# Substitutions in a minibinder against a DUF4274 domain-containing protein

The target is a DUF4274 domain-containing protein.

Target sequence: MSSADFIFLDGYENAEFDIQAFCASLRDRYSGVIIREENDHEKAYRLLWDYQSPEVSVEGALNRKNDVFVINYFDSKNRLQDYAAYILWLREWFPSDQKVLFCDEGYTKIFPLPHDISTKEIEMKLHNEEKK

Starting binder sequence: MESREEYNRRLSNFIKLYEAEVKDIKEELEERAKNGELDEYSVKLFEKLLRLQKDIAKNKARIAQ

This is the structural model for those sequences.
């Protein structure tokens, strides 16, 4: 759990993010998720969430500028497939016409997330990154 | 292929984010200490603080190279 991954907009400002719609979707996806909304504009993150279950564990955050999702932790029994689906779901919250990138904590493994990317494509990119 | 300048810019942006988080964690730990809150959550915050500081140092070293 020493690595965090990032999903972020590259070279574009996300002027609007529907935080209430995102929180609703997050609760629908992970029933019982603990969500902390941070209204203090001096804090780094505006939203943090933590979900723990026997099937899947998720910890994430959205930065103050709405242009970075931080994936602090993700694990599940079928991790590669489930993580790819989670990454795709997060990507869909950014505008479809914007350049979105996935980057690991080490900043050495990076690939684009175009709006029409499939979970299988993400799985392949994650698998290749792990083998190297 | 990402250029060295693009790589350094990305690392700098994520370092800035982590530095902001480190500041937030330090403030929370100070407040918890004043209130005598030395529980499992405080231990988790401290462990995260150490991890973030290590990651920041590692990434700053990568920029210096």
């Amino acid at each position: 759990m020493s690595s965090a991954d990032f999903i972020f907009l590259d070279g574009y400002e996300n002027a609007e993010f529907d935080i209430q719609a995102f929180c609703a979707s997050l609760r629908d996806r992970y029933s019982g998720v603990i969500i902390r909304e941070e209204n203090d504009h001096e804090k780094a993150y505006r939203l943090l969430w933590d979900y723990q279950s026997p099937e899947v564990s998720v910890e994430g955050a959205l930065n103050r500028k709405n242009d970075v999702f931080v994936i602090n932790y993700f694990d599940s029994k079928n991790r590669l497939q489930d993580y790819a689906a989670y990454i795709l779901w997060l990507r869909e919250w950014f505008p479809s016409d914007q350049k979105v990138l996935f980057c690991d904590e080490g900043y050495t493994k990076i690939f684009p997330l175009p709006h029409d990317i499939s979970t299988k494509e993400i799985e392949m990119k994650l698998h290749n990154e792990e083998k190297k | 292929m990402e250029s060295r300048e693009e790589y350094n810019r990305r690392l700098s942006n994520f370092i800035k984010l982590y530095e902001a988080e480190v500041k937030d964690i330090k403030e929370e730990l100070e407040e918890r200490a004043k209130n005598g809150e030395l529980d499992e959550y405080s231990v988790k915050l401290f462990e995260k603080l150490l991890r973030l500081q290590k990651d920041i140092a590692k990434n700053k070293a990568r920029i210096a190279q």

All structures here are computed, and their binding effects are predicted rather than measured.

## Trial 1

Glutamine in place of Arg10, with aspartate in place of Glu21, yields a binder predicted to grip the target far less firmly than the starting design. Originally, Arg10 lies against target Phe8 and Ile110, while Glu21 touches and hydrogen-bonds to target Tyr45. Shorter side chains might miss these partners, but the variant has no reliable pose to show this. The starting design remains the incumbent, the best so far.

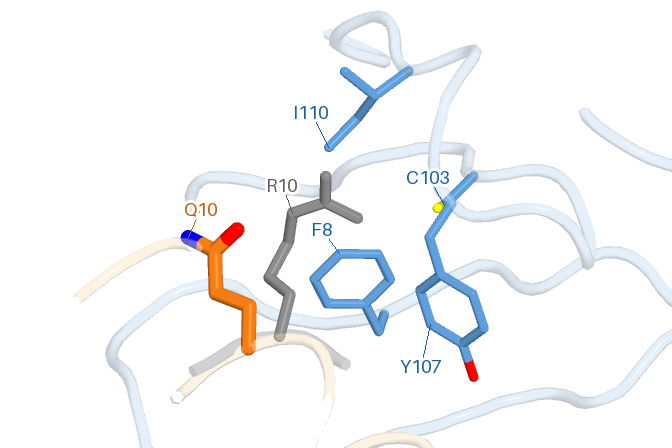
Glutamine (orange) in place of Arg10 (gray), overlaid on the incumbent's pose beside target Phe8, Tyr107 and Ile110 (blue). Dashes in these pictures mark polar contacts in a single prediction; a bond that most other predictions lack is treated as absent in the text.

## Trial 2

As a result of tyrosine in place of Phe14 and methionine in place of Tyr18, predicted affinity decreases sharply. On the binder's first helix, Phe14 nestles among target Phe6, Phe8 and Tyr107, and binder Tyr18 also meets that Phe6. The variant cannot be placed with confidence. Burying a hydroxyl among aromatic rings may be costly, although either substitution could be responsible.

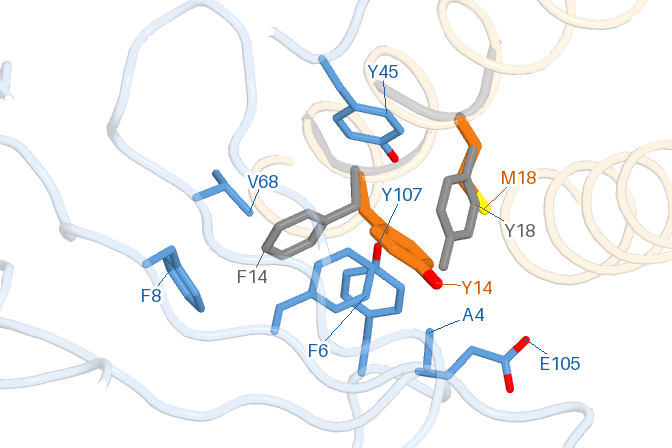
Tyrosine in place of Phe14 and methionine in place of Tyr18, overlaid on the incumbent's pose near target Phe6, Phe8 and Tyr107.

## Trial 3

When it comes to glutamine in place of both Arg10 and Phe14, modelled binding gets much worse. No dependable pose emerges. Both original side chains cover target Phe8, and Phe14 also reaches target Phe6 and Tyr107. A polar amide is plausibly a poor replacement for a ring in this hydrophobic patch, though its effect is not isolated.

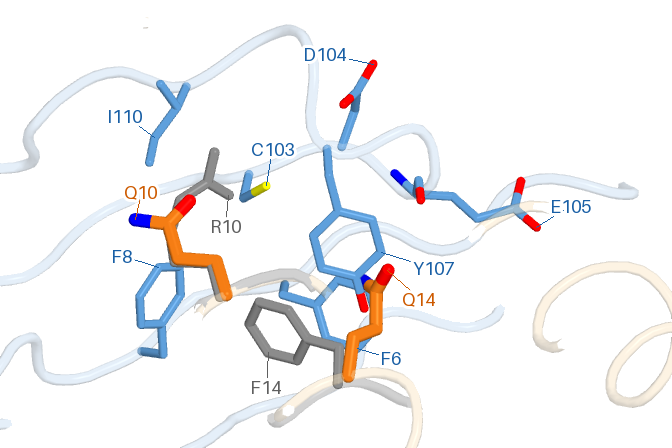
Glutamine in place of Arg10 and Phe14, overlaid on the incumbent's pose near target Phe6, Phe8, Tyr107 and Ile110.

## Trial 4

Following the introduction of methionine in place of Tyr7 and isoleucine in place of Arg51, the complex is predicted to be far less stable. In the incumbent, Tyr7 rests on target Tyr107, and Arg51, on the binder's second helix, meets target Ser2. Losing the ring or the long reach could matter, but the variant's placement is too uncertain to tell.

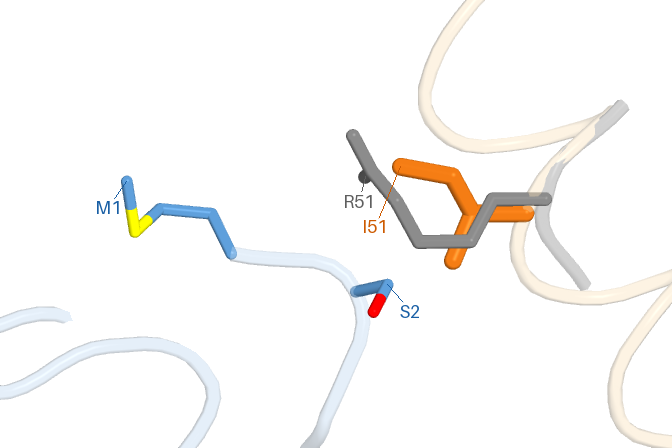
Isoleucine in place of Arg51, overlaid on the incumbent's pose beside target Met1 and Ser2.

## Trial 5

The bottom line on valine in place of Glu2 and leucine in place of Ile25 is much poorer predicted binding. Neither the binder's loop residue Glu2 nor its first-helix Ile25 touches the target consistently, yet the variant finds no convincing pose. The contacts do not explain this result.

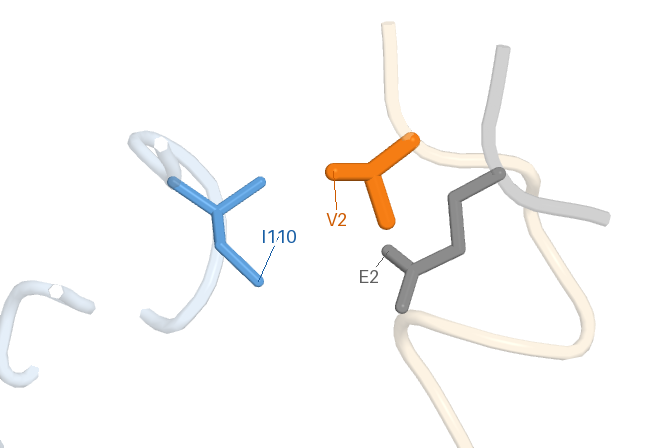
Valine in place of Glu2, overlaid on the incumbent's pose with target Ile110.

## Trial 6

Glutamine in place of Arg10, with histidine in place of Asp55, yields a binder expected to grip the target far more firmly than the incumbent. Gln10 keeps the contact with target Phe8, gives up target Ile110, and hydrogen-bonds to target Asp10 and Tyr107. Where Asp55 holds a negative charge near target Glu105, His55 lies against that glutamate and hydrogen-bonds to it. Binder Glu6 also gains a salt bridge to target Lys99.

Since Gln10 also appears in two much weaker variants, relief of repulsion at position 55 is an attractive explanation, but histidine is not tested alone. Both substitutions enter the new incumbent.

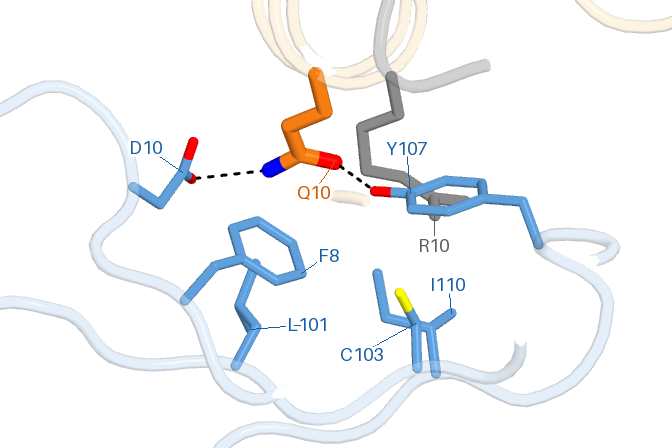
Glutamine in place of Arg10, with target Phe8, Asp10, Tyr107 and Ile110.

## Trial 7

As a result of valine in place of Leu17 and leucine in place of Tyr18, computed affinity increases. The pose shifts, and position 17 moves from target Tyr45 to target Phe8 and Val68. Leu18 stays on target Phe6 without tyrosine's hydrogen bond to the backbone of target Glu105. Binder Gln10 loses its hydrogen bonds but meets target Leu101, while binder Leu11 gains a backbone hydrogen bond to target Tyr107.

The smaller hydrophobic pair may seat the helix better on the target's strands. Both substitutions are carried forward.

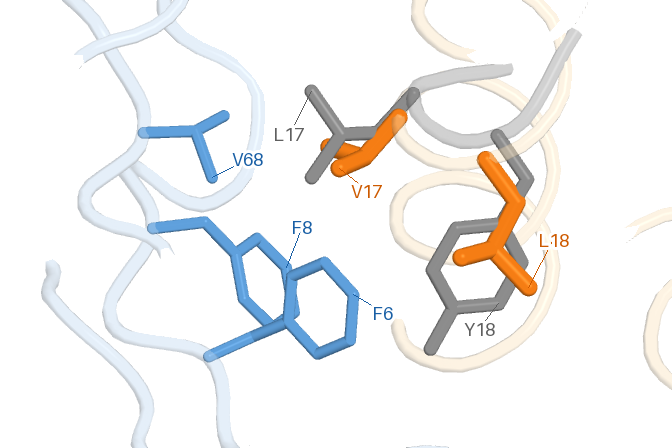
Valine in place of Leu17 and leucine in place of Tyr18, with the old binder overlaid on the new pose near target Phe6, Phe8 and Val68.

## Trial 8

When it comes to aspartate in place of Glu21 and phenylalanine in place of Leu52, predicted binding stays about where it was. Asp21 preserves the packing and hydrogen bond with target Tyr45, and Phe52 leans on target Glu105 as leucine does. Each seems to do its predecessor's job, and the incumbent stands.

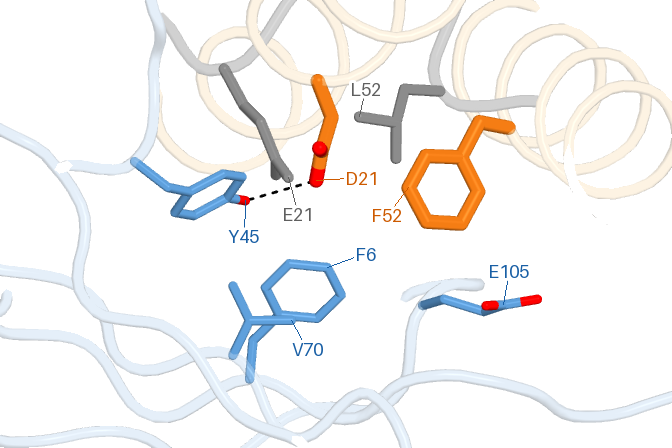
Aspartate in place of Glu21 and phenylalanine in place of Leu52, with target Tyr45 and Glu105.

## Trial 9

With asparagine in place of Arg51 and isoleucine in place of Asn59, the modelled complex is far less stable. The incumbent's Arg51 now touches target Met1, hydrogen-bonds to the backbone of target Ser2 and forms a salt bridge with target Glu105. Binder Asn59 only grazes the target. Short, neutral asparagine probably cannot cover arginine's roles, although the variant gives no trustworthy pose and isoleucine may contribute.

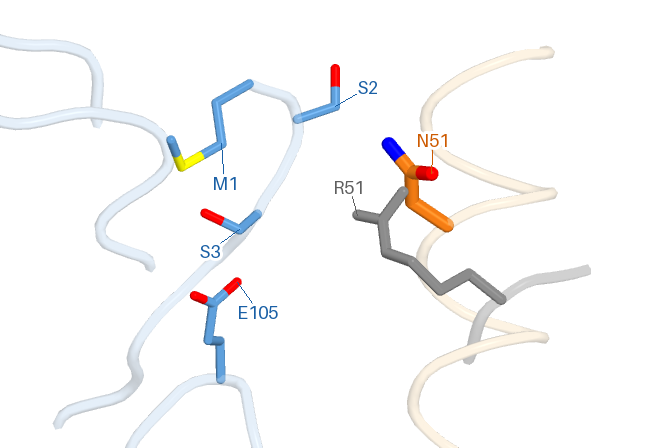
Asparagine in place of Arg51, with target Met1, Ser2 and Glu105.

## Trial 10

The net result of aspartate in place of Glu21 and glutamate in place of Lys58 is essentially unaffected predicted binding. Asp21 again keeps the hydrogen bond to target Tyr45. Position 58 makes no lasting contact with either charge, which may explain why the reversal is tolerated. Neither substitution is kept.

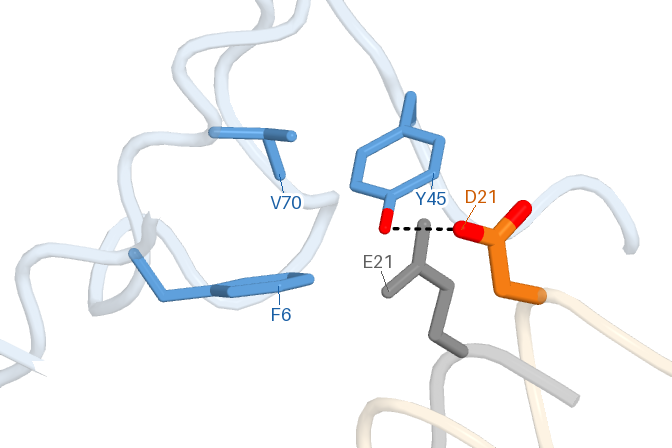
Aspartate in place of Glu21, with target Phe6, Tyr45 and Val70.

## Trial 11

Leucine in place of Ile25, with serine in place of Asn59, yields a binder predicted to grip about as firmly as the incumbent. Position 25 loses its faint contact with target Ala44 and Tyr45, while Ser59 still brushes target Gly106 and Tyr107. These marginal contacts appear to add little, and the incumbent is retained.

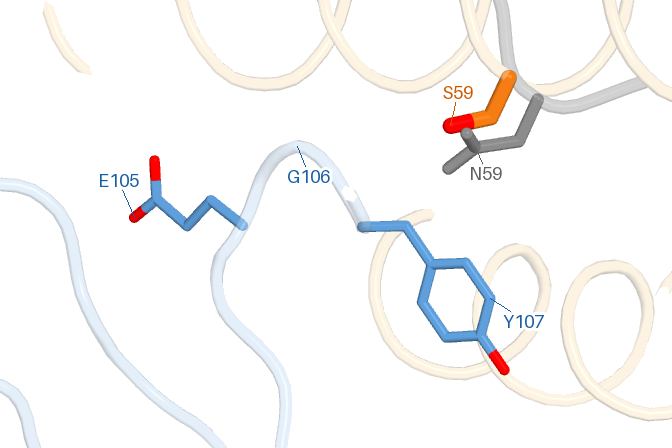
Serine in place of Asn59, with target Glu105, Gly106 and Tyr107.

## Trial 12

As a result of tyrosine in place of Leu18 and lysine in place of Glu31, predicted affinity decreases. Tyr18 keeps the contact with target Phe6 and recovers its hydrogen bond to the backbone of target Glu105. Lys31 removes a like-charge pairing with target Glu42, but also the packing there. The pose shifts, and hydrogen bonds from binder Leu11 and Asn13 disappear. Local gains may thus be outweighed by losses elsewhere. Neither substitution is adopted.

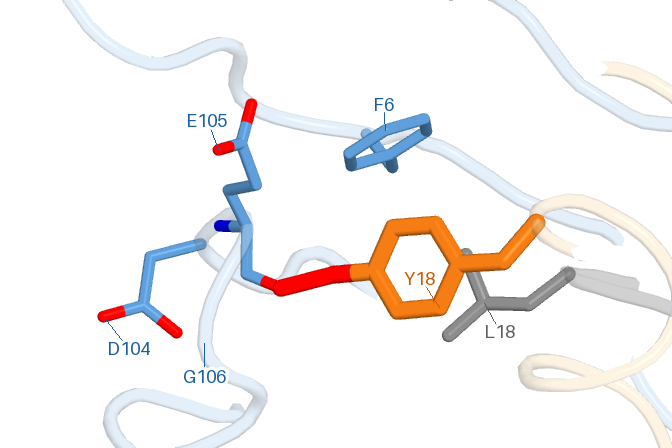
Tyrosine in place of Leu18, with target Phe6 and Glu105.

## Trial 13

As for aspartate in place of Tyr7 and tyrosine in place of Leu11, computed binding gets much worse. Both original residues press on target Tyr107. Tyr11 still does, but Asp7 has no regular partner, and binder Glu28 loses its contacts with the target's Glu42–Ala44 loop. A ring at position 11 apparently fails to make up for the one removed at position 7, and its bulk could itself be harmful.

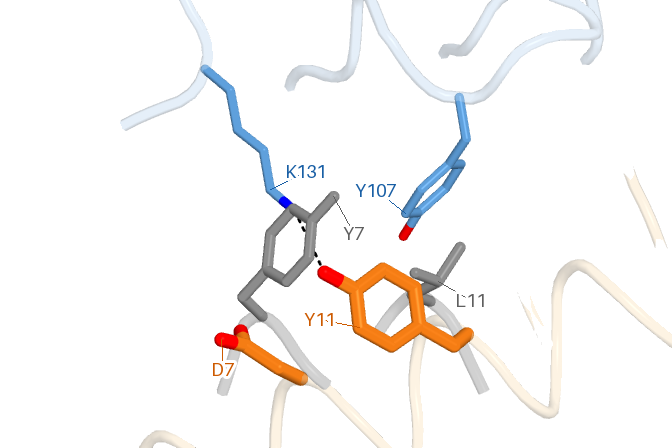
Aspartate in place of Tyr7 and tyrosine in place of Leu11, with target Tyr107 and Lys131.

## Trial 14

Following the introduction of valine in place of both Leu18 and Leu45, the complex is predicted to be about equally stable. Val18 loses the contact with target Phe6, and binder Val45 loses a slight touch on target Tyr45. The pose shifts, and new contacts, including a salt bridge from binder Glu2 to target Lys99, may compensate. The incumbent keeps both leucines.

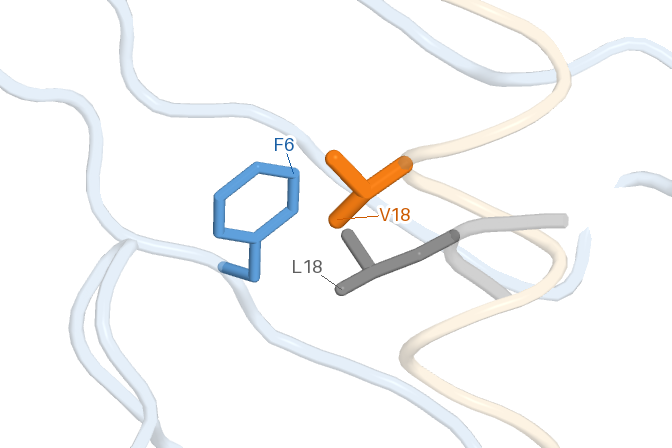
Valine in place of Leu18, with target Phe6.

## Trial 15

The bottom line on glutamate in place of Arg9 and glutamine in place of Ile25 is far poorer modelled binding. Arg9 forms a salt bridge with target Asp10, despite lying near target Lys99, and binder Ile25 skims target Ala44 and Tyr45. Neither replacement engages the target steadily. Losing the salt bridge is a plausible cost, though the polar residue at position 25 may also matter.

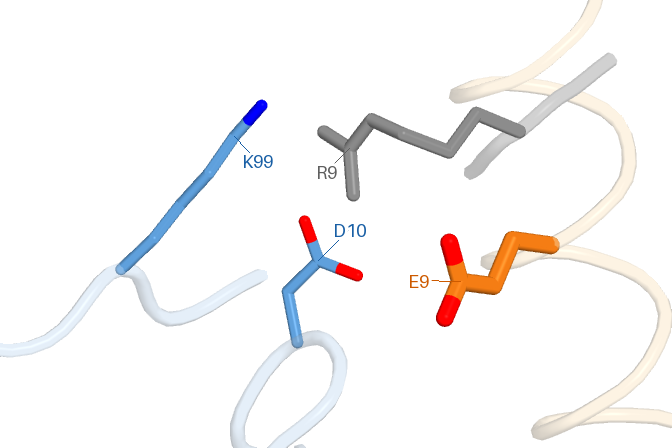
Glutamate in place of Arg9, with target Asp10 and Lys99.

## Trial 16

Aspartate in place of Leu18, with arginine in place of Glu27, yields a binder expected to grip far less firmly than the incumbent. Leu18 covers target Phe6, whereas binder Glu27 scarcely reaches target His41 and Glu42. Forcing a carboxylate against a hydrophobic ring is a likely penalty, but the variant lacks a credible pose and the two effects cannot be separated.

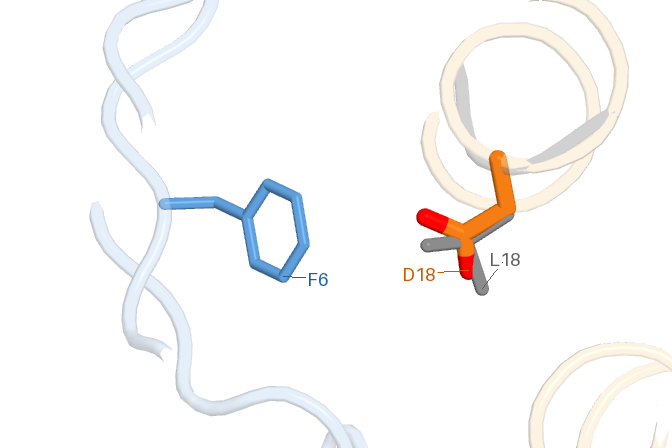
Aspartate in place of Leu18, overlaid on the incumbent's pose beside target Phe6.

## The resulting design

The best design overall comes from trial 7. It carries Gln10, Val17, Leu18 and His55, has a confidently modelled interface, and is predicted to bind far better than the start.

Final binder sequence: MESREEYNRQLSNFIKVLEAEVKDIKEELEERAKNGELDEYSVKLFEKLLRLQKHIAKNKARIAQ

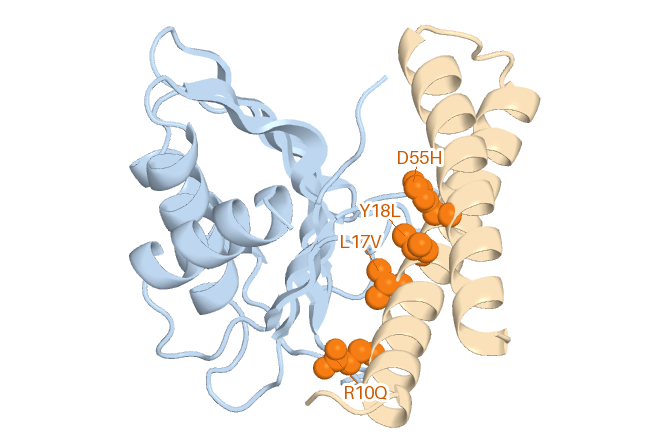
The final complex, with the target pale blue, the binder pale orange and the substituted side chains as orange spheres.

## What this target wants from a binder

The predictions favor a hydrophobic face on the binder's first helix: Phe14 among target Phe6, Phe8 and Tyr107, supported by binder Tyr7 and Leu11. Modest aliphatic side chains suit positions 17 and 18, with leucine or valine tolerated at 18.

Around this core, they favor complementary polar groups. Binder Arg9 pairs with target Asp10, binder Arg51 and His55 meet target Glu105, and in the improved design either glutamate or aspartate at position 21 hydrogen-bonds to target Tyr45. Binder Gln10 accompanies a gain only when introduced with His55.

They disfavor acidic residues at binder positions 7, 9, 18 and 55, added polarity at 14, and shorter, neutral side chains at 51. Because every trial pairs two substitutions, each of these preferences remains an inference.